Interviewer: What is the target, and where is its site?

Designer: It is a carrier domain-containing protein from Actinomycetes. The site is mostly helical, a hydrophobic patch bordered by charged residues. All structures and binding outcomes here are computational estimates, and none has been measured.

Interviewer: The target sequence is: MNGIEYEDFMAFMQRSLAADRPELADMPVGEFARCSLQDAGVDSLALTELVIRVNTRWGHEFSDRFLASPEIDVPARWWDQVAGSTHDFEKGDQ

The starting minibinder is: PNITYEELRELVDAVFRELFPDADYEDEEERRFAWHAAFRIFLSLVAIFGPEPLRRGREARAAQ

Backbone model:
């Protein structure tokens, strides 16, 4: 498992959210990556589920700093966390 | 504790309504703060009960 592709990551997020917000699945990836999840209608429970789904899919645990920050509202910032982590390319833990 | 996805969702919705009864805030910053605060509370509940109820509930429905 050598790396997560940006487009696969974003599509997973879009697909996960589409159960409640079908319009998000049709959004162009660049537009989705820049959008405010809150403004797109993602509520706090759906956001919680999304964090858990990303963790389940790729084994990525977001830091408390990121979870507490306003950056969680923007999918591109989620990608920055996942792509910037030395743990996101393997199942092994440090 | 085994809690179903639907039970967790209802609990979280109830906690949110208790903490933020004015759901249609006009001030965007207040809405963002409430949204984020509720998210942090929900994550804390998942940390206590574990993520398994959410995962199992979705898997059970998908297998339907």
């Amino acid at each position: 498992m050598n790396g997560i592709e940006y487009e696969d990551f974003m599509a997973f997020m879009q697909r996960s959210l589409a159960a409640d917000r079908p319009e998000l699945a049709d959004m162009p990836v660049g537009e989705f990556a820049r959008c405010s999840l809150q403004d797109a209608g993602v509520d706090s429970l759906a956001l919680t589920e999304l964090v858990i789904r990303v963790n389940t899919r790729w084994g990525h645990e977001f830091s408390d700093r990121f979870l507490a920050s306003p950056e969680i509202d923007v999918p591109a910032r989620w990608w920055d966390q996942v792509a910037g982590s030395t743990h996101d390319f393997e199942k092994g833990d440090q | 504790p085994n809690i179903t996805y639907e039970e967790l969702r209802e609990l979280v919705d109830a906690v949110f309504r208790e903490l933020f009864p004015d759901a249609d805030y006009e001030d965007e910053e207040e809405r963002r703060f409430a949204w984020h605060a509720a998210f942090r509370i929900f994550l804390s509940l998942v940390a206590i009960f574990g993520p398994e109820p959410l995962r199992r509930g979705r898997e059970a429905r998908a297998a339907q």

How do they meet?

Designer: The binder's second helix lies across target L47, T48, V51, L67 and I72. Its first helix reaches target L45, and its third reaches E49 and I52.

Interviewer: What happens with binder substitutions F39V and V46Y?

Designer: F39 sits against target L47, T48, V51, L67 and I72, and V46 against I52. The candidate underperforms in silico, with no reliable pose. Valine may underfill the patch, or tyrosine may crowd its edge.

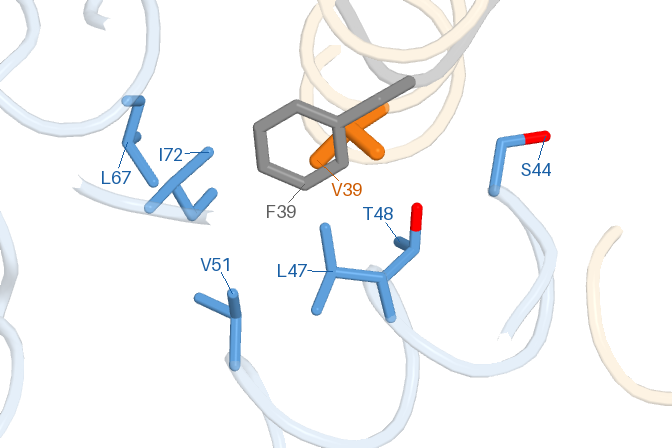
F39V near target L47, V51 and L67, with the old side chain gray, the new orange and target residues blue. In every panel, a dashed line is a polar contact in that particular model; the text goes by what most predictions agree on, which may be fewer bonds.

Interviewer: And V12W, A38N and L54F?

Designer: V12 has no stable contact, A38 grazes target S44, and L54 meets target I52. Computed binding goes down and the pose is uncertain. The larger side chains may not fit.

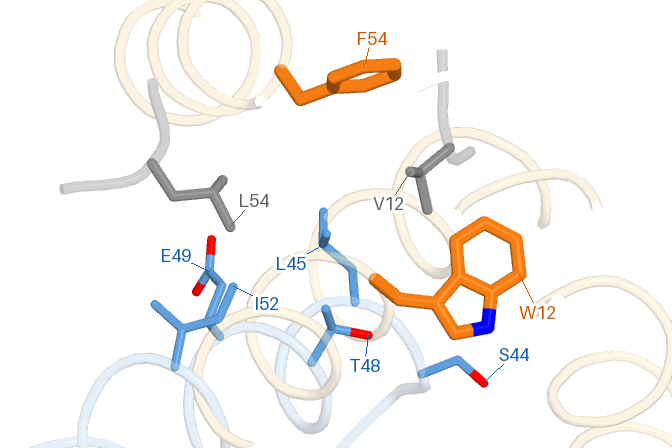
L54F and V12W, overlaid on the earlier pose, near target L45 and I52.

Interviewer: What about R32I, L43K and V46L?

Designer: R32 brushes target Q38, L43 contacts target T48 and L67, and V46 contacts I52. Predicted affinity is lower. With no dependable pose, the cause stays open.

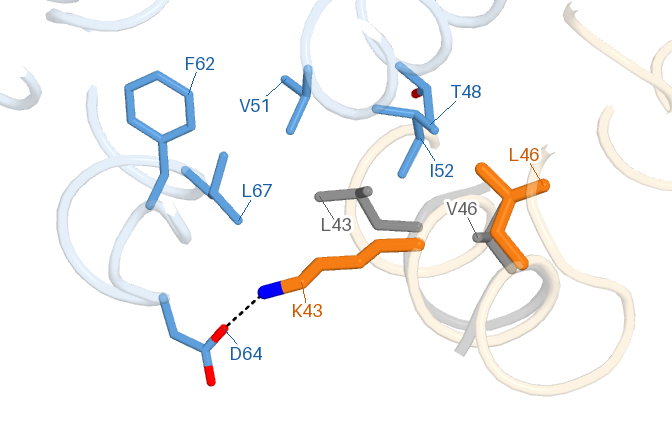
L43K and V46L near target T48, I52 and L67.

Interviewer: R31H with L54A?

Designer: R31 makes a backbone hydrogen bond with target Q38, and L54 touches target I52. The pair is predicted to diminish binding and leaves the pose unsettled. Alanine may sacrifice useful hydrophobic contact.

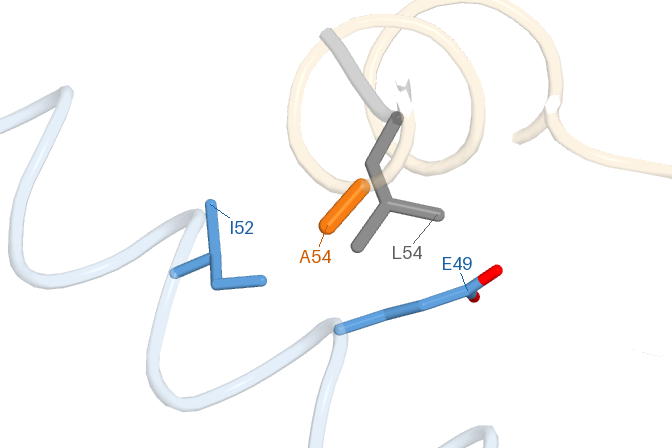
L54A, overlaid on the earlier pose, near target E49 and I52.

Interviewer: Y5W and V12M, in the first helix?

Designer: Neither original residue touches the target consistently. Predicted binding is essentially unchanged. Both replacements reach target L45, apparently without net benefit, so the starting design remains the current lead.

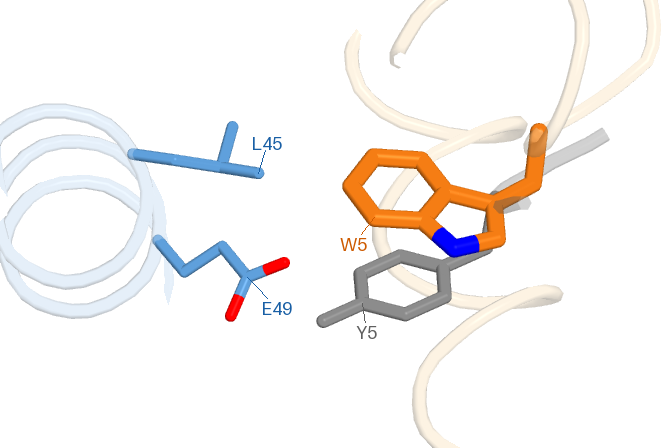
Y5W near target L45 and E49.

Interviewer: How do H36N and F42A fare?

Designer: H36 hydrogen-bonds to the backbone of target L67 and touches A68, S69 and I72. F42 covers target S44, L45 and T48. Predicted binding is reduced, with no trustworthy pose. Asparagine may not reproduce histidine's fit, though its effect is not isolated.

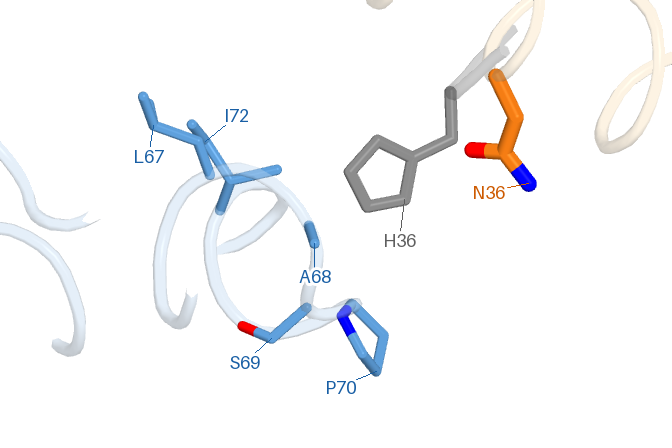
H36N, overlaid on the earlier pose, near target L67, A68 and I72.

Interviewer: And A38L with R40M?

Designer: A38 skims target S44, and R40 rests on target A68. This candidate outperforms in silico and becomes the current lead. L38 still only skims S44, but M40 touches target L67 as well as A68, and binder R61 gains a salt bridge to target E49. Methionine plausibly suits that nonpolar surface better than arginine, though either substitution could contribute.

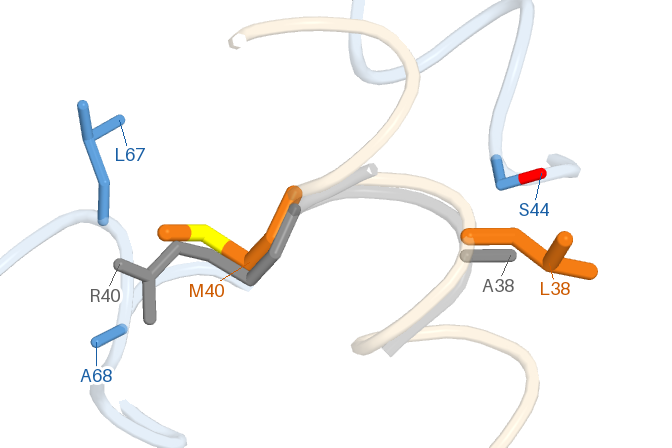
R40M and A38L near target S44, L67 and A68.

Interviewer: What do W35N, L54R and R58Q do?

Designer: W35 contacts target Q38, D43, S44, L47 and D73 and hydrogen-bonds to the backbone of V42. L54 now touches target T48, and R58 forms a salt bridge with target E49. Computed binding goes down, without a credible pose. Losing the broad ring or the charge pair could explain it.

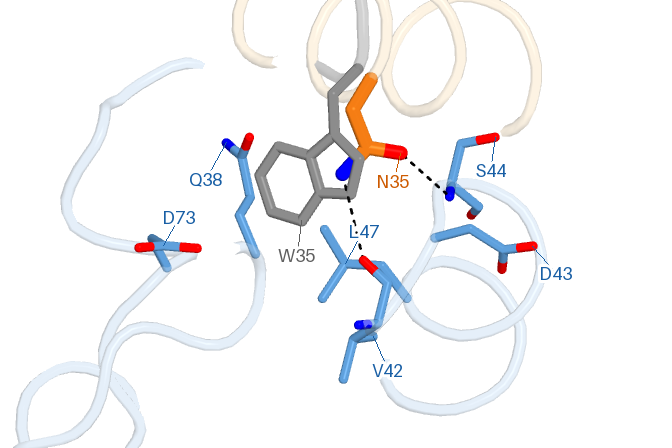
W35N near target Q38, V42 and L47.

Interviewer: Y25E and F49Y?

Designer: Neither Y25, in a loop, nor F49, in the second helix, has a lasting target contact. Predicted affinity is much lower and the pose is unresolved. The contacts offer no explanation.

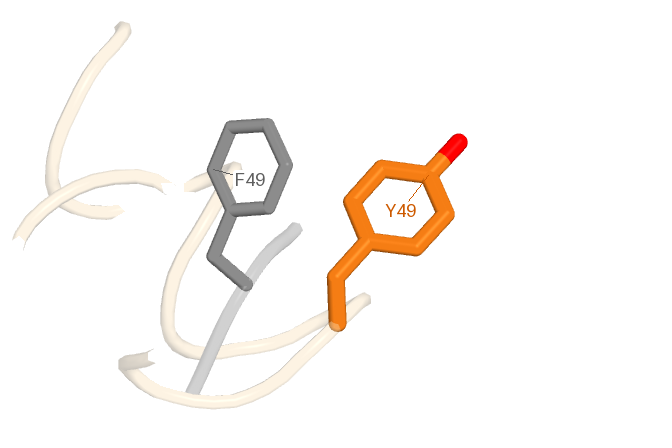
F49Y, overlaid on the earlier pose, with no target residue close enough to draw.

Interviewer: What if Y25E accompanies F42A?

Designer: Y25 lies off the interface, while F42 covers target S44, L45 and T48. The candidate underperforms badly in silico, with no reliable pose. Both candidates carrying Y25E fall sharply, so that tyrosine may support the binder's fold.

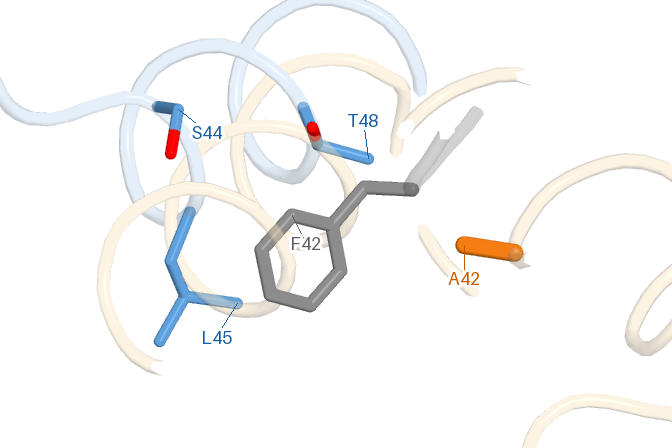
F42A, overlaid on the earlier pose, near target S44, L45 and T48.

Interviewer: And V15T with F49Y?

Designer: Neither V15 nor F49 steadily touches the target. Predicted binding is greatly reduced and no clear pose emerges. The interface does not reveal why.

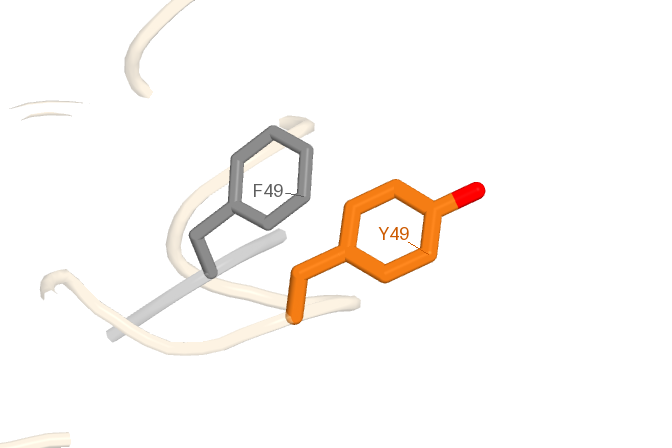
F49Y, overlaid on the earlier pose, without any target residue in drawing range.

Interviewer: How about M40Q, L54H and R61Q?

Designer: M40 touches target L67 and A68, L54 touches target T48, and R61 pairs with target E49. Together these substitutions are predicted to diminish binding, and the pose is doubtful. Turning two hydrophobic contacts polar while removing a salt bridge is a plausible cause.

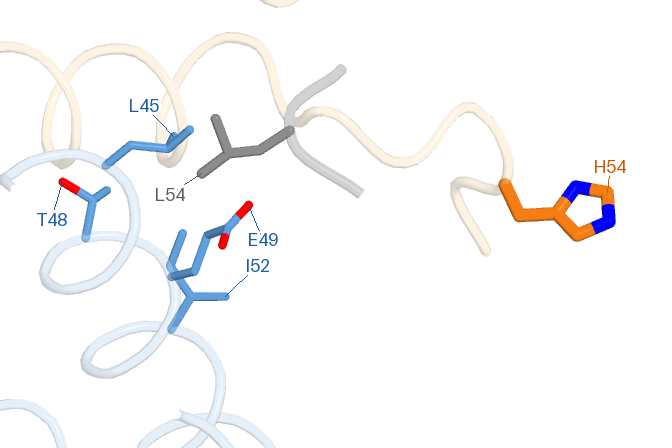
L54H, overlaid on the earlier pose, near target T48, E49 and I52.

Interviewer: E18A together with F42A?

Designer: E18 has no regular contact, and F42 lies against target S44, L45 and T48. Computed binding goes up sharply, making this the current lead. A18 stays off the interface, and A42 only grazes those three residues. Binder L8 and R9 contact target L45, and R9 gains a salt bridge to target D43, while R32 and R61 lose their contacts.

Removing the ring may let the first helix settle closer. However, F42A also appears in two losing candidates, so any benefit seems to depend on its companions.

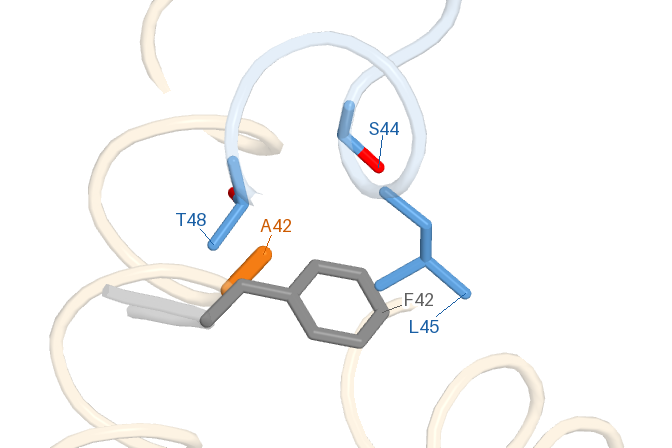
F42A near target S44, L45 and T48.

Interviewer: What about V12M, V15T and I48V?

Designer: V12 now brushes target S44 and L45, while binder V15 and I48 lack stable contacts. Predicted affinity is higher, and this becomes the current lead. M12 rests on target L45 as binder L8 lets go, and the other two stay off the interface. Binder W35 gains a backbone hydrogen bond to target S44, and R58 contacts target R53. Methionine's reach may help here, although V12M brought no gain alongside Y5W.

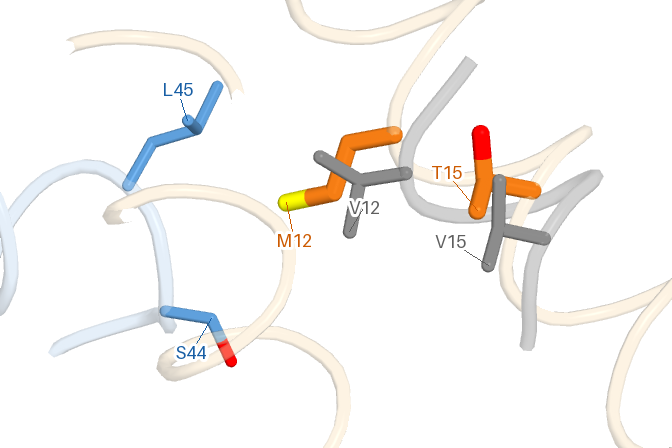
V12M and V15T near target S44 and L45.

Interviewer: L43R and F49Y?

Designer: L43 contacts target T48 and L67, and F49 has no steady partner. Predicted binding is about the same, so the current lead stays. R43 keeps L67 and forms a salt bridge with target D64, but loses T48, while binder V46 loses target I52. These shifts may cancel out. Y49 remains off the interface and seems tolerated here.

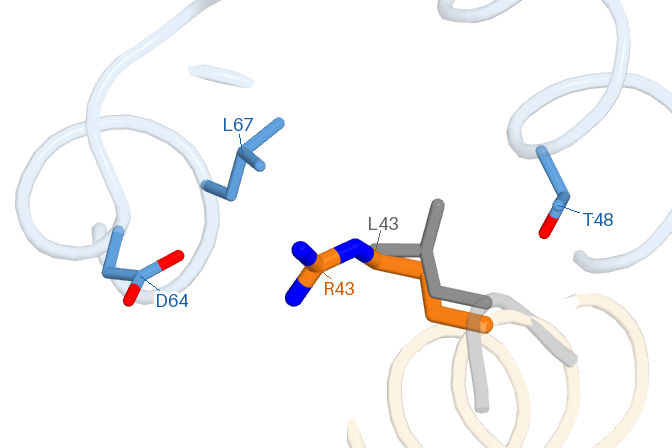
L43R near target T48, D64 and L67.

Interviewer: And R32E, W35F and P51S?

Designer: R32 grazes target Q38, W35 spans target Q38, D43, L47 and D73, and P51 touches target I52. Computed binding goes down steeply, with no convincing pose. Phenylalanine lacks tryptophan's ring NH, the likely donor to target V42, and glutamate adds negative charge near an acidic rim. Either might contribute.

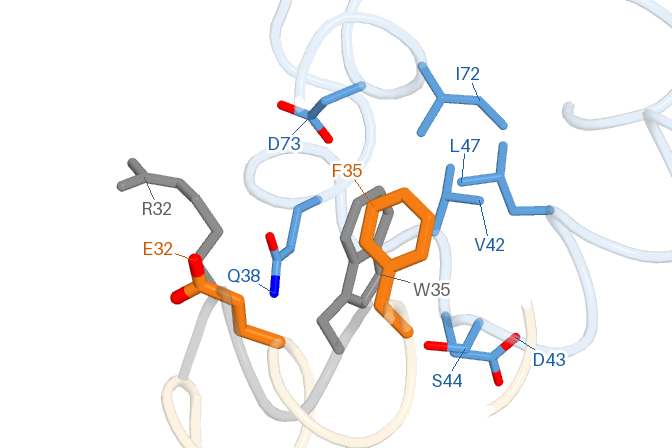
W35F and R32E near target Q38, V42 and D43.

Interviewer: R31D, M40Y and R55Y?

Designer: R31 has its backbone hydrogen bond with target Q38, M40 touches target L67 and A68, and R55 brushes target E49. Predicted affinity is far lower. D31 merely grazes Q38, Y40 keeps only A68, and Y55 skims target E49, I52 and T56. Binder E28 gains contacts with target Q38, D43 and S44, but W35 loses its bond to S44 and L54 leaves target T48. The interface seems to shift into a poorer fit.

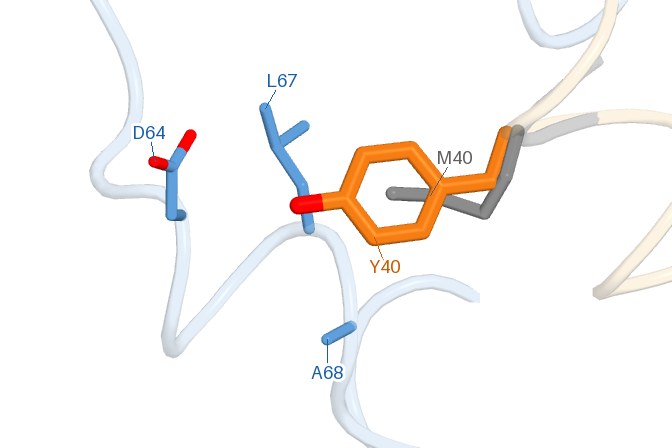
M40Y near target D64, L67 and A68.

Interviewer: Which design is best overall?

Designer: The one carrying V12M, V15T, E18A, A38L, R40M, F42A and I48V. Its modelled interface is confident, and it far outperforms the start in silico.

Its sequence is: PNITYEELRELMDATFRALFPDADYEDEEERRFAWHALFMIALSLVAVFGPEPLRRGREARAAQ

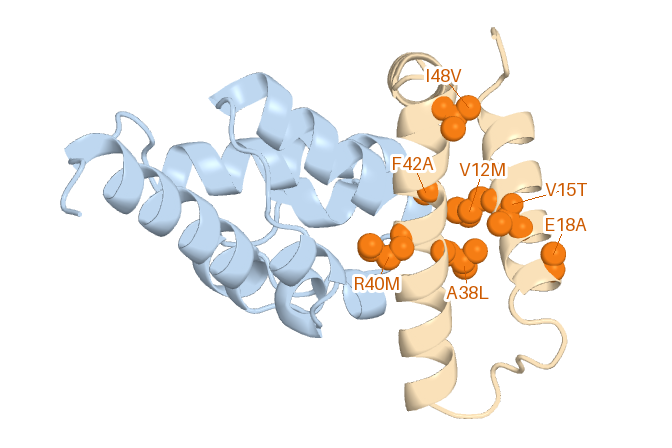
The final complex, with the target pale blue, the binder pale orange and substituted side chains as orange spheres.

Interviewer: What does this target want from a binder?

Designer: The predictions favor a hydrophobic second helix, with F39 over the target's central patch, L43 and M40 against target L67, and V46 against target I52. W35 and H36 add rings that hydrogen-bond to the target's backbone. In the best combination, position 42 is small, and Y5, R9 and M12 gather around target L45, with L54 joining from the third helix. At the rim, binder R9, R58 and R61 form salt bridges with target D43, E49 and D20, respectively.

The predictions discourage shrinking W35, H36 or F39, replacing L54, putting glutamine or tyrosine at position 40, or making Y25 acidic. Each of these was tested only in combination, so the individual effects remain inferences.